# Side-chain chemistry at a minibinder interface with a DSBA-like protein

The site on this DSBA-like thioredoxin domain-containing protein from Alphaproteobacteria posed a mixed chemical problem. A binder had to cover nonpolar side chains, pair with a strand edge and accommodate nearby charges of both signs. Nothing was measured in the laboratory: structures and outcomes alike came from computational prediction.

Target sequence: MPVVIEMVSDLVCPWCWLGKRRIEAAIAMVPDVDVQLLFRPYELDPTIPAGGVDYKEYMRKAFSSPEAKERSGAMRQALIDYGEAEDIPYRFDEISWRPNSLDAHRLVHWAQGQQKGAAAKEALFRAFFHDGRDIGDHGVLVDIARQIDLDPTIVADLLATDADVVTVRAEEKFFREVGITGVPTYIANRQFAAQGAETPEKLARFIRHAAEHPPAETA

Starting minibinder, 93 residues: FDDDDFFFFPPLDFFWELFENLDNFSEEQQKKVRKFIKKYGKKMFKDDDFDEDDFDEILDLLEELTKEHDKMEYIKRIFKKTMKQYLEYKKKR

In silico complex, binder last:
Amino acid sequence: MPVVIEMVSDLVCPWCWLGKRRIEAAIAMVPDVDVQLLFRPYELDPTIPAGGVDYKEYMRKAFSSPEAKERSGAMRQALIDYGEAEDIPYRFDEISWRPNSLDAHRLVHWAQGQQKGAAAKEALFRAFFHDGRDIGDHGVLVDIARQIDLDPTIVADLLATDADVVTVRAEEKFFREVGITGVPTYIANRQFAAQGAETPEKLARFIRHAAEHPPAETA
Amino acid sequence: FDDDDFFFFPPLDFFWELFENLDNFSEEQQKKVRKFIKKYGKKMFKDDDFDEDDFDEILDLLEELTKEHDKMEYIKRIFKKTMKQYLEYKKKR
């Protein structure tokens, strides 16, 4: 039986892109363990309007004190440094729009049903953090669907409806209610959790630990 | 090789099943279940151990729910199995 890793993450969270790289590196470090990696929705700020907001205005409000600005700048530099070391090409200066991420999570949900969840997450992270694209825009999401070999007509049709909005919001609400307040969070076999973009070495130990303590049979 | 940075969640599938069945409960029961999920979710993420009083409280809620909802017997059995596994895991730590 595989170790099932559920990564609770948001597409506008830069630590979540690092976290995806790190869990993928950890999986590569334990090739004797069969791992299934799944992605679960989380919205850092569900109050963002559906059309999104100006990125610089949003960031100015969120980090208005001198102390908050200093912490934000230090955090951004740390991410750039990690990205250089771990092949994550962050280009924060290219970002002009802060998207609502709900519809991007809907795309991940559909992609994951066709075993393309990791491809969708990677394409969406790159579209936002590298290309500076609005991943709340349906045209952008359809382009990403095409990039990962999903049917762009089907994705466009689904986005035009409320398909899976309730599903995505319910799953996000559950994770908030059980106490997840930060992302990324990794859940192994619905039994173990690790919080934050931890090193690949620690995440490899996390995966091995879950493999050594399989869940009780539910029959 | 002490990996105490990892949180053990013996009841996460149990909490998910409760959450998915919320619409089957009365409004009063829904409030109890939500309060319960928040209480024990916080406990799990603070690396606080569950004690016998915690397990009794969980079982009391499940007994209340099973009076009106037959599928809660299945969820109660899952919980008891998971708690046995949790206690065995904590003994070795």

The binder's N-terminal loop ran along the target strand at Gln191 to Ala193, while its first two helices covered the region around target Phe174 and Val178. In each round a script mutated the best binder so far, termed the working design, and the variant was compared with it.

## Round 1: F7V/Q85K

Binder Phe7 formed a backbone hydrogen bond with target Ala193 and contacted Gln195; binder Gln85 hydrogen-bonded to the target backbone at Pro214 and Ala216. Predicted affinity was essentially unchanged, and the starting design was retained. Val7 only grazed target Gln191 and Phe192, while Lys85 kept the Pro214 bond. New contacts elsewhere may have offset the losses.

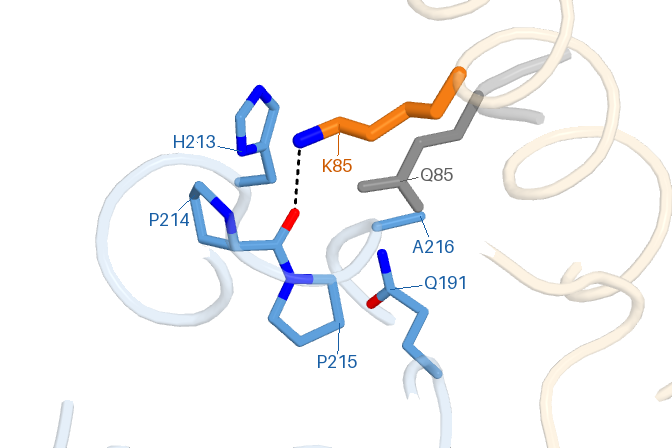
Q85K near target Pro214, Pro215 and Ala216, with the old side chain gray, the new one orange and target residues blue. Throughout, dashed lines are the polar contacts of just the one model drawn; the description keeps to bonds found in a majority of the models.

## Round 2: F7M/L12P

Besides the strand contact at Phe7, this round altered Leu12, which lay against target Phe174, Val178, Ile187 and Arg190. A large predicted loss followed. The variant could not be placed reliably on the target. Proline may have distorted helix 1 and removed a nonpolar anchor, although Met7 could also have contributed.

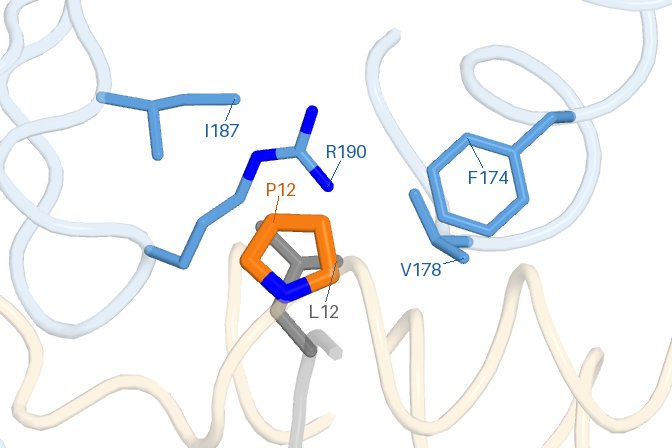
L12P beside target Phe174, Val178, Ile187 and Arg190.

## Round 3: L12Q/Q85F

Leu12 occupied that largely nonpolar patch, and Gln85 bonded to the target's C-terminal loop. By the model, the variant was far less likely to bind. No dependable complex emerged. Both Leu12 replacements were consistent with a need for a hydrophobic, helix-compatible residue, though neither was tested alone.

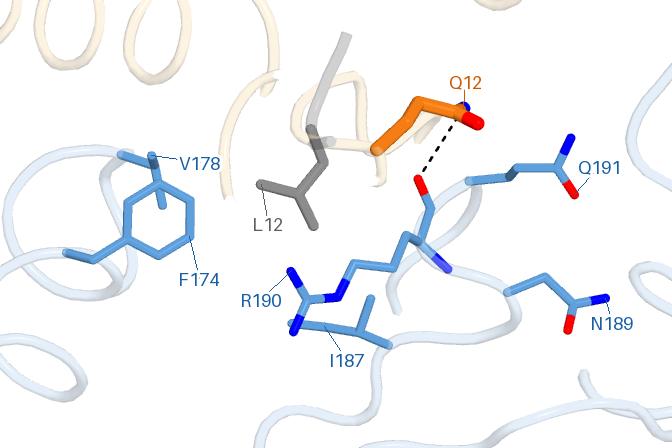
L12Q with target Phe174, Val178, Ile187 and Arg190.

## Round 4: F19G/R34E/K81M

Phe19 covered target Ala170, Lys173 and Phe174, Arg34 formed a salt bridge with target Glu177, and Lys81 brushed the target's tail. Predicted affinity was lower. The binding geometry was uncertain, but glycine presumably removed aromatic packing, and Glu34 would have faced a like charge at Glu177.

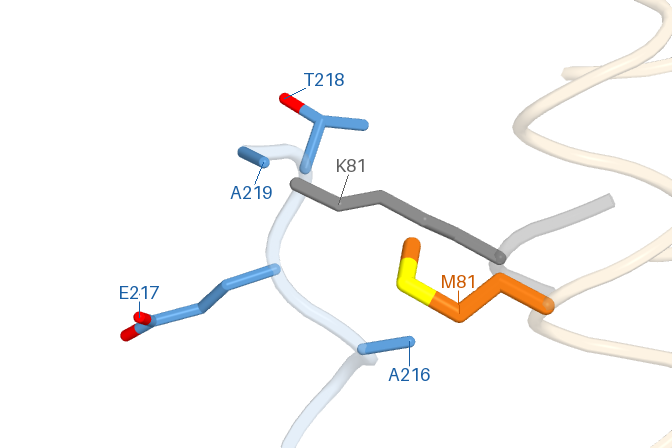
K81M near target Glu217, Thr218 and Ala219.

## Round 5: F7I/W16R

Phe7 paired with the target strand, and Trp16 rested against target Glu171 and Phe174. The result was a predicted gain, and this variant became the working design. Ile7 preserved the Ala193 backbone bond. Arg16 formed salt bridges with target Glu6 and Glu171 and lay against Phe174 and Phe175. Its long stem and charged tip plausibly suited this mixed surface, despite nearby target Arg40 and Arg190, but its share of the gain was not isolated.

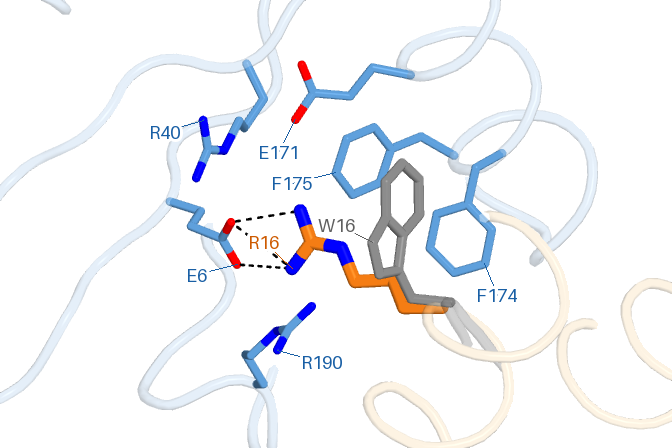
W16R among target Glu6, Arg40, Glu171, Phe174, Phe175 and Arg190.

## Round 6: F15Y/R16P

Phe15 contacted target Phe174, and Arg16 bridged to target Glu6 and Glu171. Predicted affinity fell sharply. The model gave no trustworthy arrangement. Proline could not form those salt bridges and probably disrupted helix 1, obscuring any effect of the tyrosine hydroxyl.

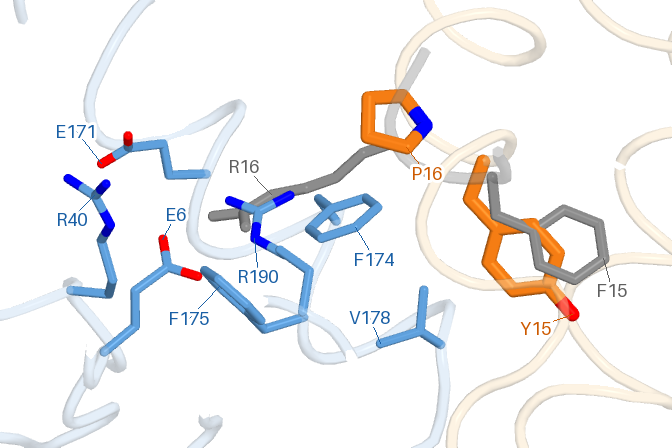
R16P and F15Y near target Glu6, Glu171 and Phe174.

## Round 7: F15L/I37W

Phe15 lay against target Phe174, and Ile37 in helix 2 against target Glu177 and Val178. This pair also brought a large predicted loss. With no reliable structure, the cause remained speculative: tryptophan may have crowded the facing helices, or leucine may have covered Phe174 poorly.

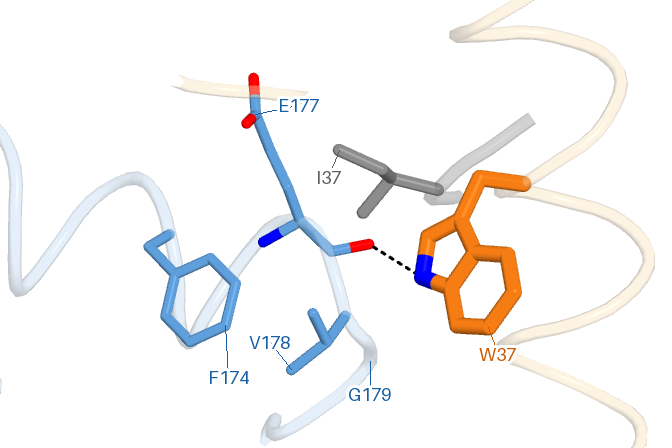
I37W facing target Phe174, Glu177 and Val178.

## Round 8: F1V/F6Y/K81L

Phe1 touched target Lys202, Phe6 sat against target Arg205, Phe206 and His209, and Lys81 skimmed target Glu217. The model rated the variant less likely to bind. Tyr6 hydrogen-bonded to the target backbone at Lys202 and Phe206 but left Arg205. Val1 made no lasting contact, Leu81 remained marginal, and binder Tyr89 lost its packing against target His209. The added hydrogen bonds apparently did not repay the lost packing.

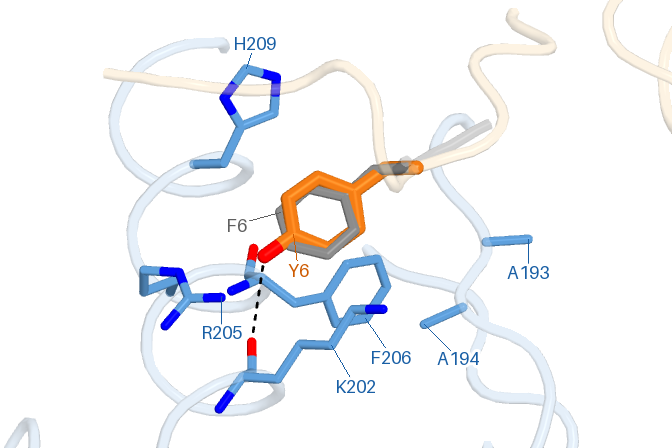
F6Y beside target Lys202, Arg205, Phe206 and His209.

## Round 9: R34H/K38R

Arg34 paired with target Glu177 but stood close to the positive target Lys173; Lys38 also touched Glu177. Predicted affinity was higher, and both mutations were carried forward. His34 hydrogen-bonded to Glu177, while Arg38 took over the salt bridge. This arrangement probably kept the acid paired while easing repulsion from Lys173.

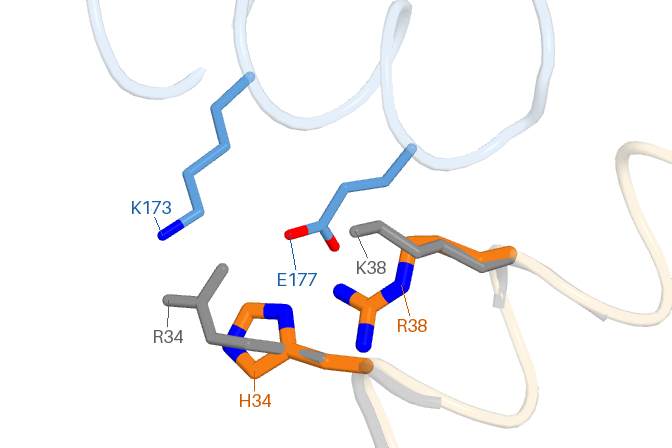
R34H and K38R with target Lys173 and Glu177.

## Round 10: F8E/K81M

Phe8 lay along target Gln191 and Phe192. Lys81 now contacted target Ala216 through Ala219 and hydrogen-bonded to the Glu217 backbone. The pair produced a predicted loss. Glu8 retained only Phe192, Met81 scarcely reached Glu217, and helix 1 shed contacts. Placing a charge against a target aromatic ring and losing the tail bond were both plausible causes.

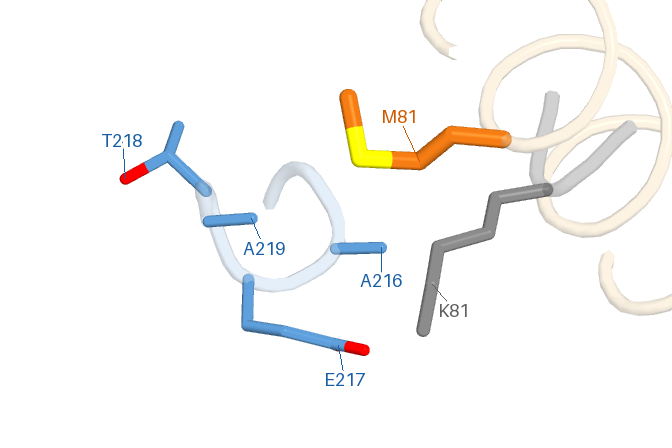
K81M alongside target Ala216, Glu217, Thr218 and Ala219.

## Round 11: R16L/F45H

Arg16 formed a salt bridge with target Glu6, and Phe45 covered target Val178, Gly179, Ile180, Ala193 and Gln195. By the model, binding became much less likely. The complex was not predicted with confidence. Leucine could not pair with the acid, and histidine brought polarity to a mostly nonpolar patch; either might have been responsible.

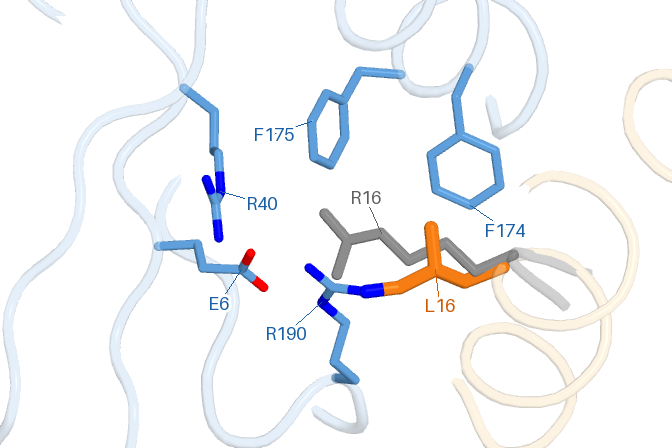
R16L near target Glu6, Phe174, Phe175 and Arg190.

## Round 12: F9M/R77V

Phe9 touched target Val178 and made a backbone hydrogen bond with Gln191; Arg77 only brushed target Ala219. Predicted affinity stayed level, so the working design stood. Met9 kept the bond and settled against target Ile187, Phe192 and Ala193, while Val77 had no steady partner. Position 9 apparently did not require a ring.

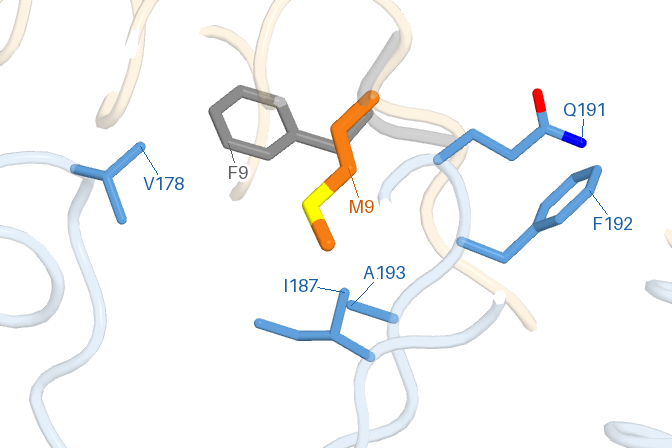
F9M with target Val178, Ile187, Gln191, Phe192 and Ala193.

## Round 13: F1M/D13G/F45M

Phe1 no longer had a persistent target contact, Asp13 formed a salt bridge with target Arg190, and Phe45 covered target Val178 to Ile180, Ala193 and Gln195. The variant was more likely to bind, by the model, and became the working design. Met1 grazed target Lys202, Gly13 scarcely met Arg190, and Met45 kept only Gly179 and Gln195. These diminished contacts did not explain the gain.

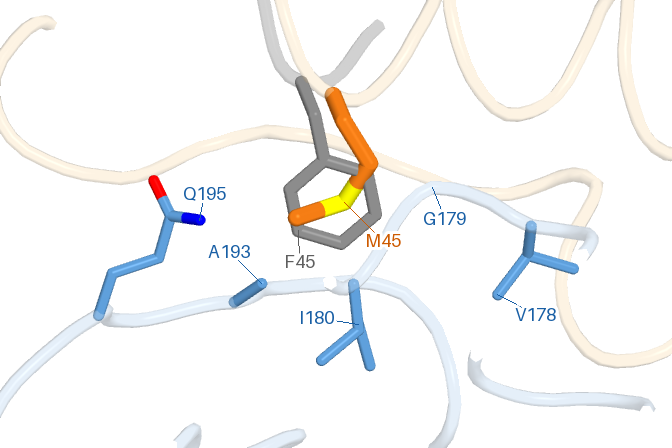
F45M near target Val178, Gly179, Ile180, Ala193 and Gln195.

## Round 14: H34Y/K81R

His34 hydrogen-bonded to target Glu177, and Lys81 rested on target Ala216. Predicted affinity dropped. Tyr34 lay against target Lys173 and Glu177 without the hydrogen bond, Arg81 only skimmed Glu217, and binder Gln85 lost its bond to Ala216. The missing polar interactions may have outweighed a new salt bridge between binder Glu20 and target Arg190.

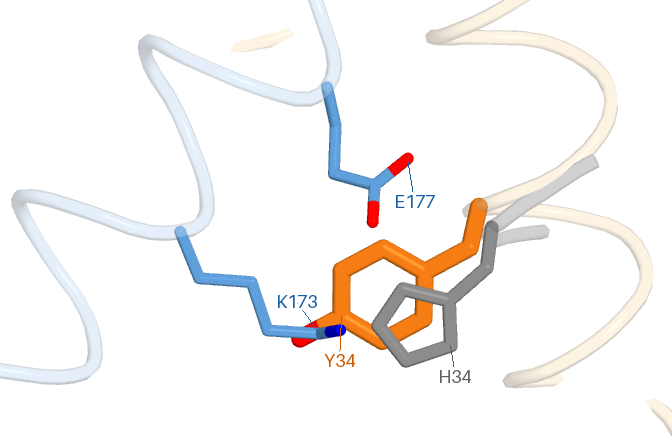
H34Y beside target Lys173 and Glu177.

## Round 15: F6L/F15Q

Phe6 contacted target Lys202, Arg205, Phe206 and His209, while Phe15 covered target Phe174 and Val178. The predicted loss was large. Leu6 reached target Phe192 but left Lys202 and Arg205, and Gln15 kept only Phe174. Reduced nonpolar coverage at both sites was a likely cause.

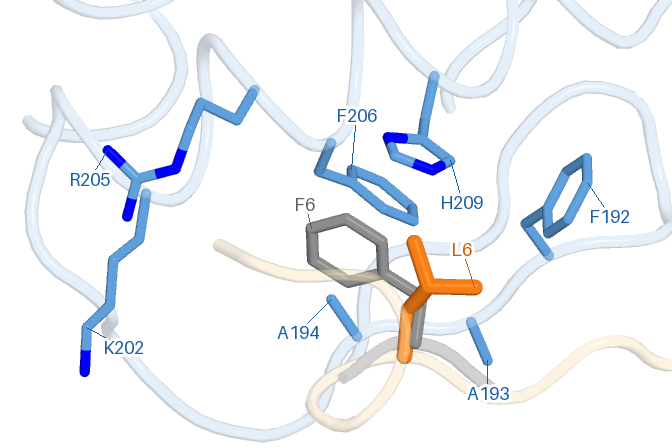
F6L among target Phe192, Lys202, Arg205, Phe206 and His209.

## Round 16: E17D/M72H

Neither Glu17 in helix 1 nor Met72 in helix 4 touched the target consistently. Together the mutations gave a predicted gain and entered the working design. Asp17 formed a salt bridge with target Arg190, and the Gly13 backbone gained a hydrogen bond to the same residue. His72 stayed off the interface. The shorter acid may have positioned Arg190 better, though an indirect effect of His72 was not excluded.

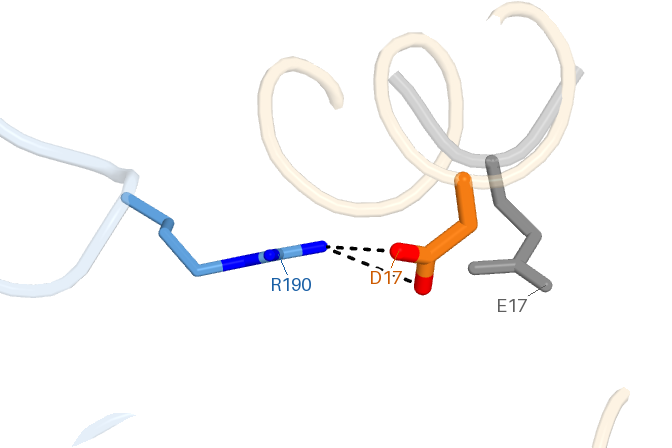
E17D with target Arg190.

## Round 17: K42R/K81N

Lys42 and Lys81 made only glancing contacts, with target Val178 and Ala216 respectively. Predicted affinity was lower, and the working design was retained. Arg42 gained a backbone hydrogen bond with Val178, and Asn81 remained peripheral. Binder Gly13 lost a hydrogen bond to target Arg190, which may have contributed.

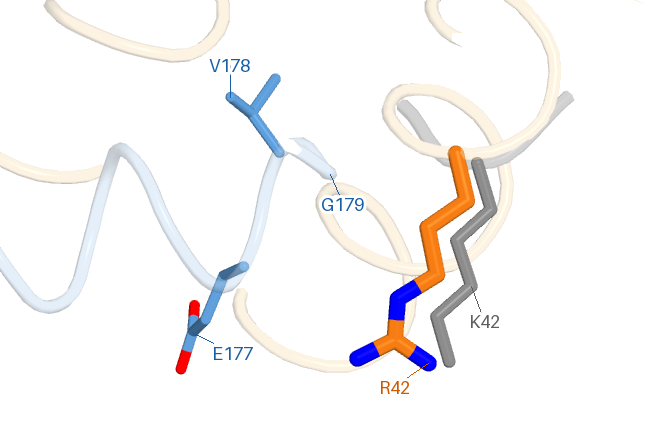
K42R near target Glu177, Val178 and Gly179.

## The final design

The round 16 variant was the best overall, carrying F1M/F7I/D13G/W16R/E17D/R34H/K38R/F45M/M72H. Its interface was modelled with confidence, and its predicted affinity was far higher than at the start.

Final sequence: MDDDDFIFFPPLGFFRDLFENLDNFSEEQQKKVHKFIRKYGKKMMKDDDFDEDDFDEILDLLEELTKEHDKHEYIKRIFKKTMKQYLEYKKKR

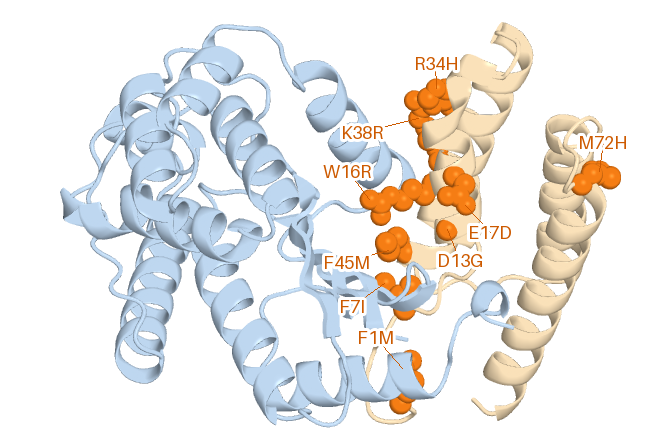
The final complex, with the target pale blue, the binder pale orange and side chains that differ from the start shown as orange spheres.

## What the predictions favored at this site

Because mutations were always combined, each preference was an inference. The predictions favored a nonpolar core over target Phe174 and Val178, supplied by binder Leu12, Phe15, Phe19 and Ile37. In the binder's loop, they favored phenylalanine at position 6 against target Phe206 and at position 8 against target Phe192. Hydrophobic residues at 7 and 9 accompanied backbone pairing with target Ala193 and Gln191, and methionine was accommodated at 9 and 45.

Around the core, the model favored matched polar partners: binder Arg16 for target Glu6 and Glu171, Asp17 and the Gly13 backbone for target Arg190, and His34 with Arg38 for target Glu177.

Changes to avoid, by these predictions, included proline in helix 1, polar replacements for the core residues, great bulk at 37 and an acid facing target Glu177. Every variant that replaced Phe15 or Lys81 fared worse, although the often slight contacts of Lys81 offered little explanation.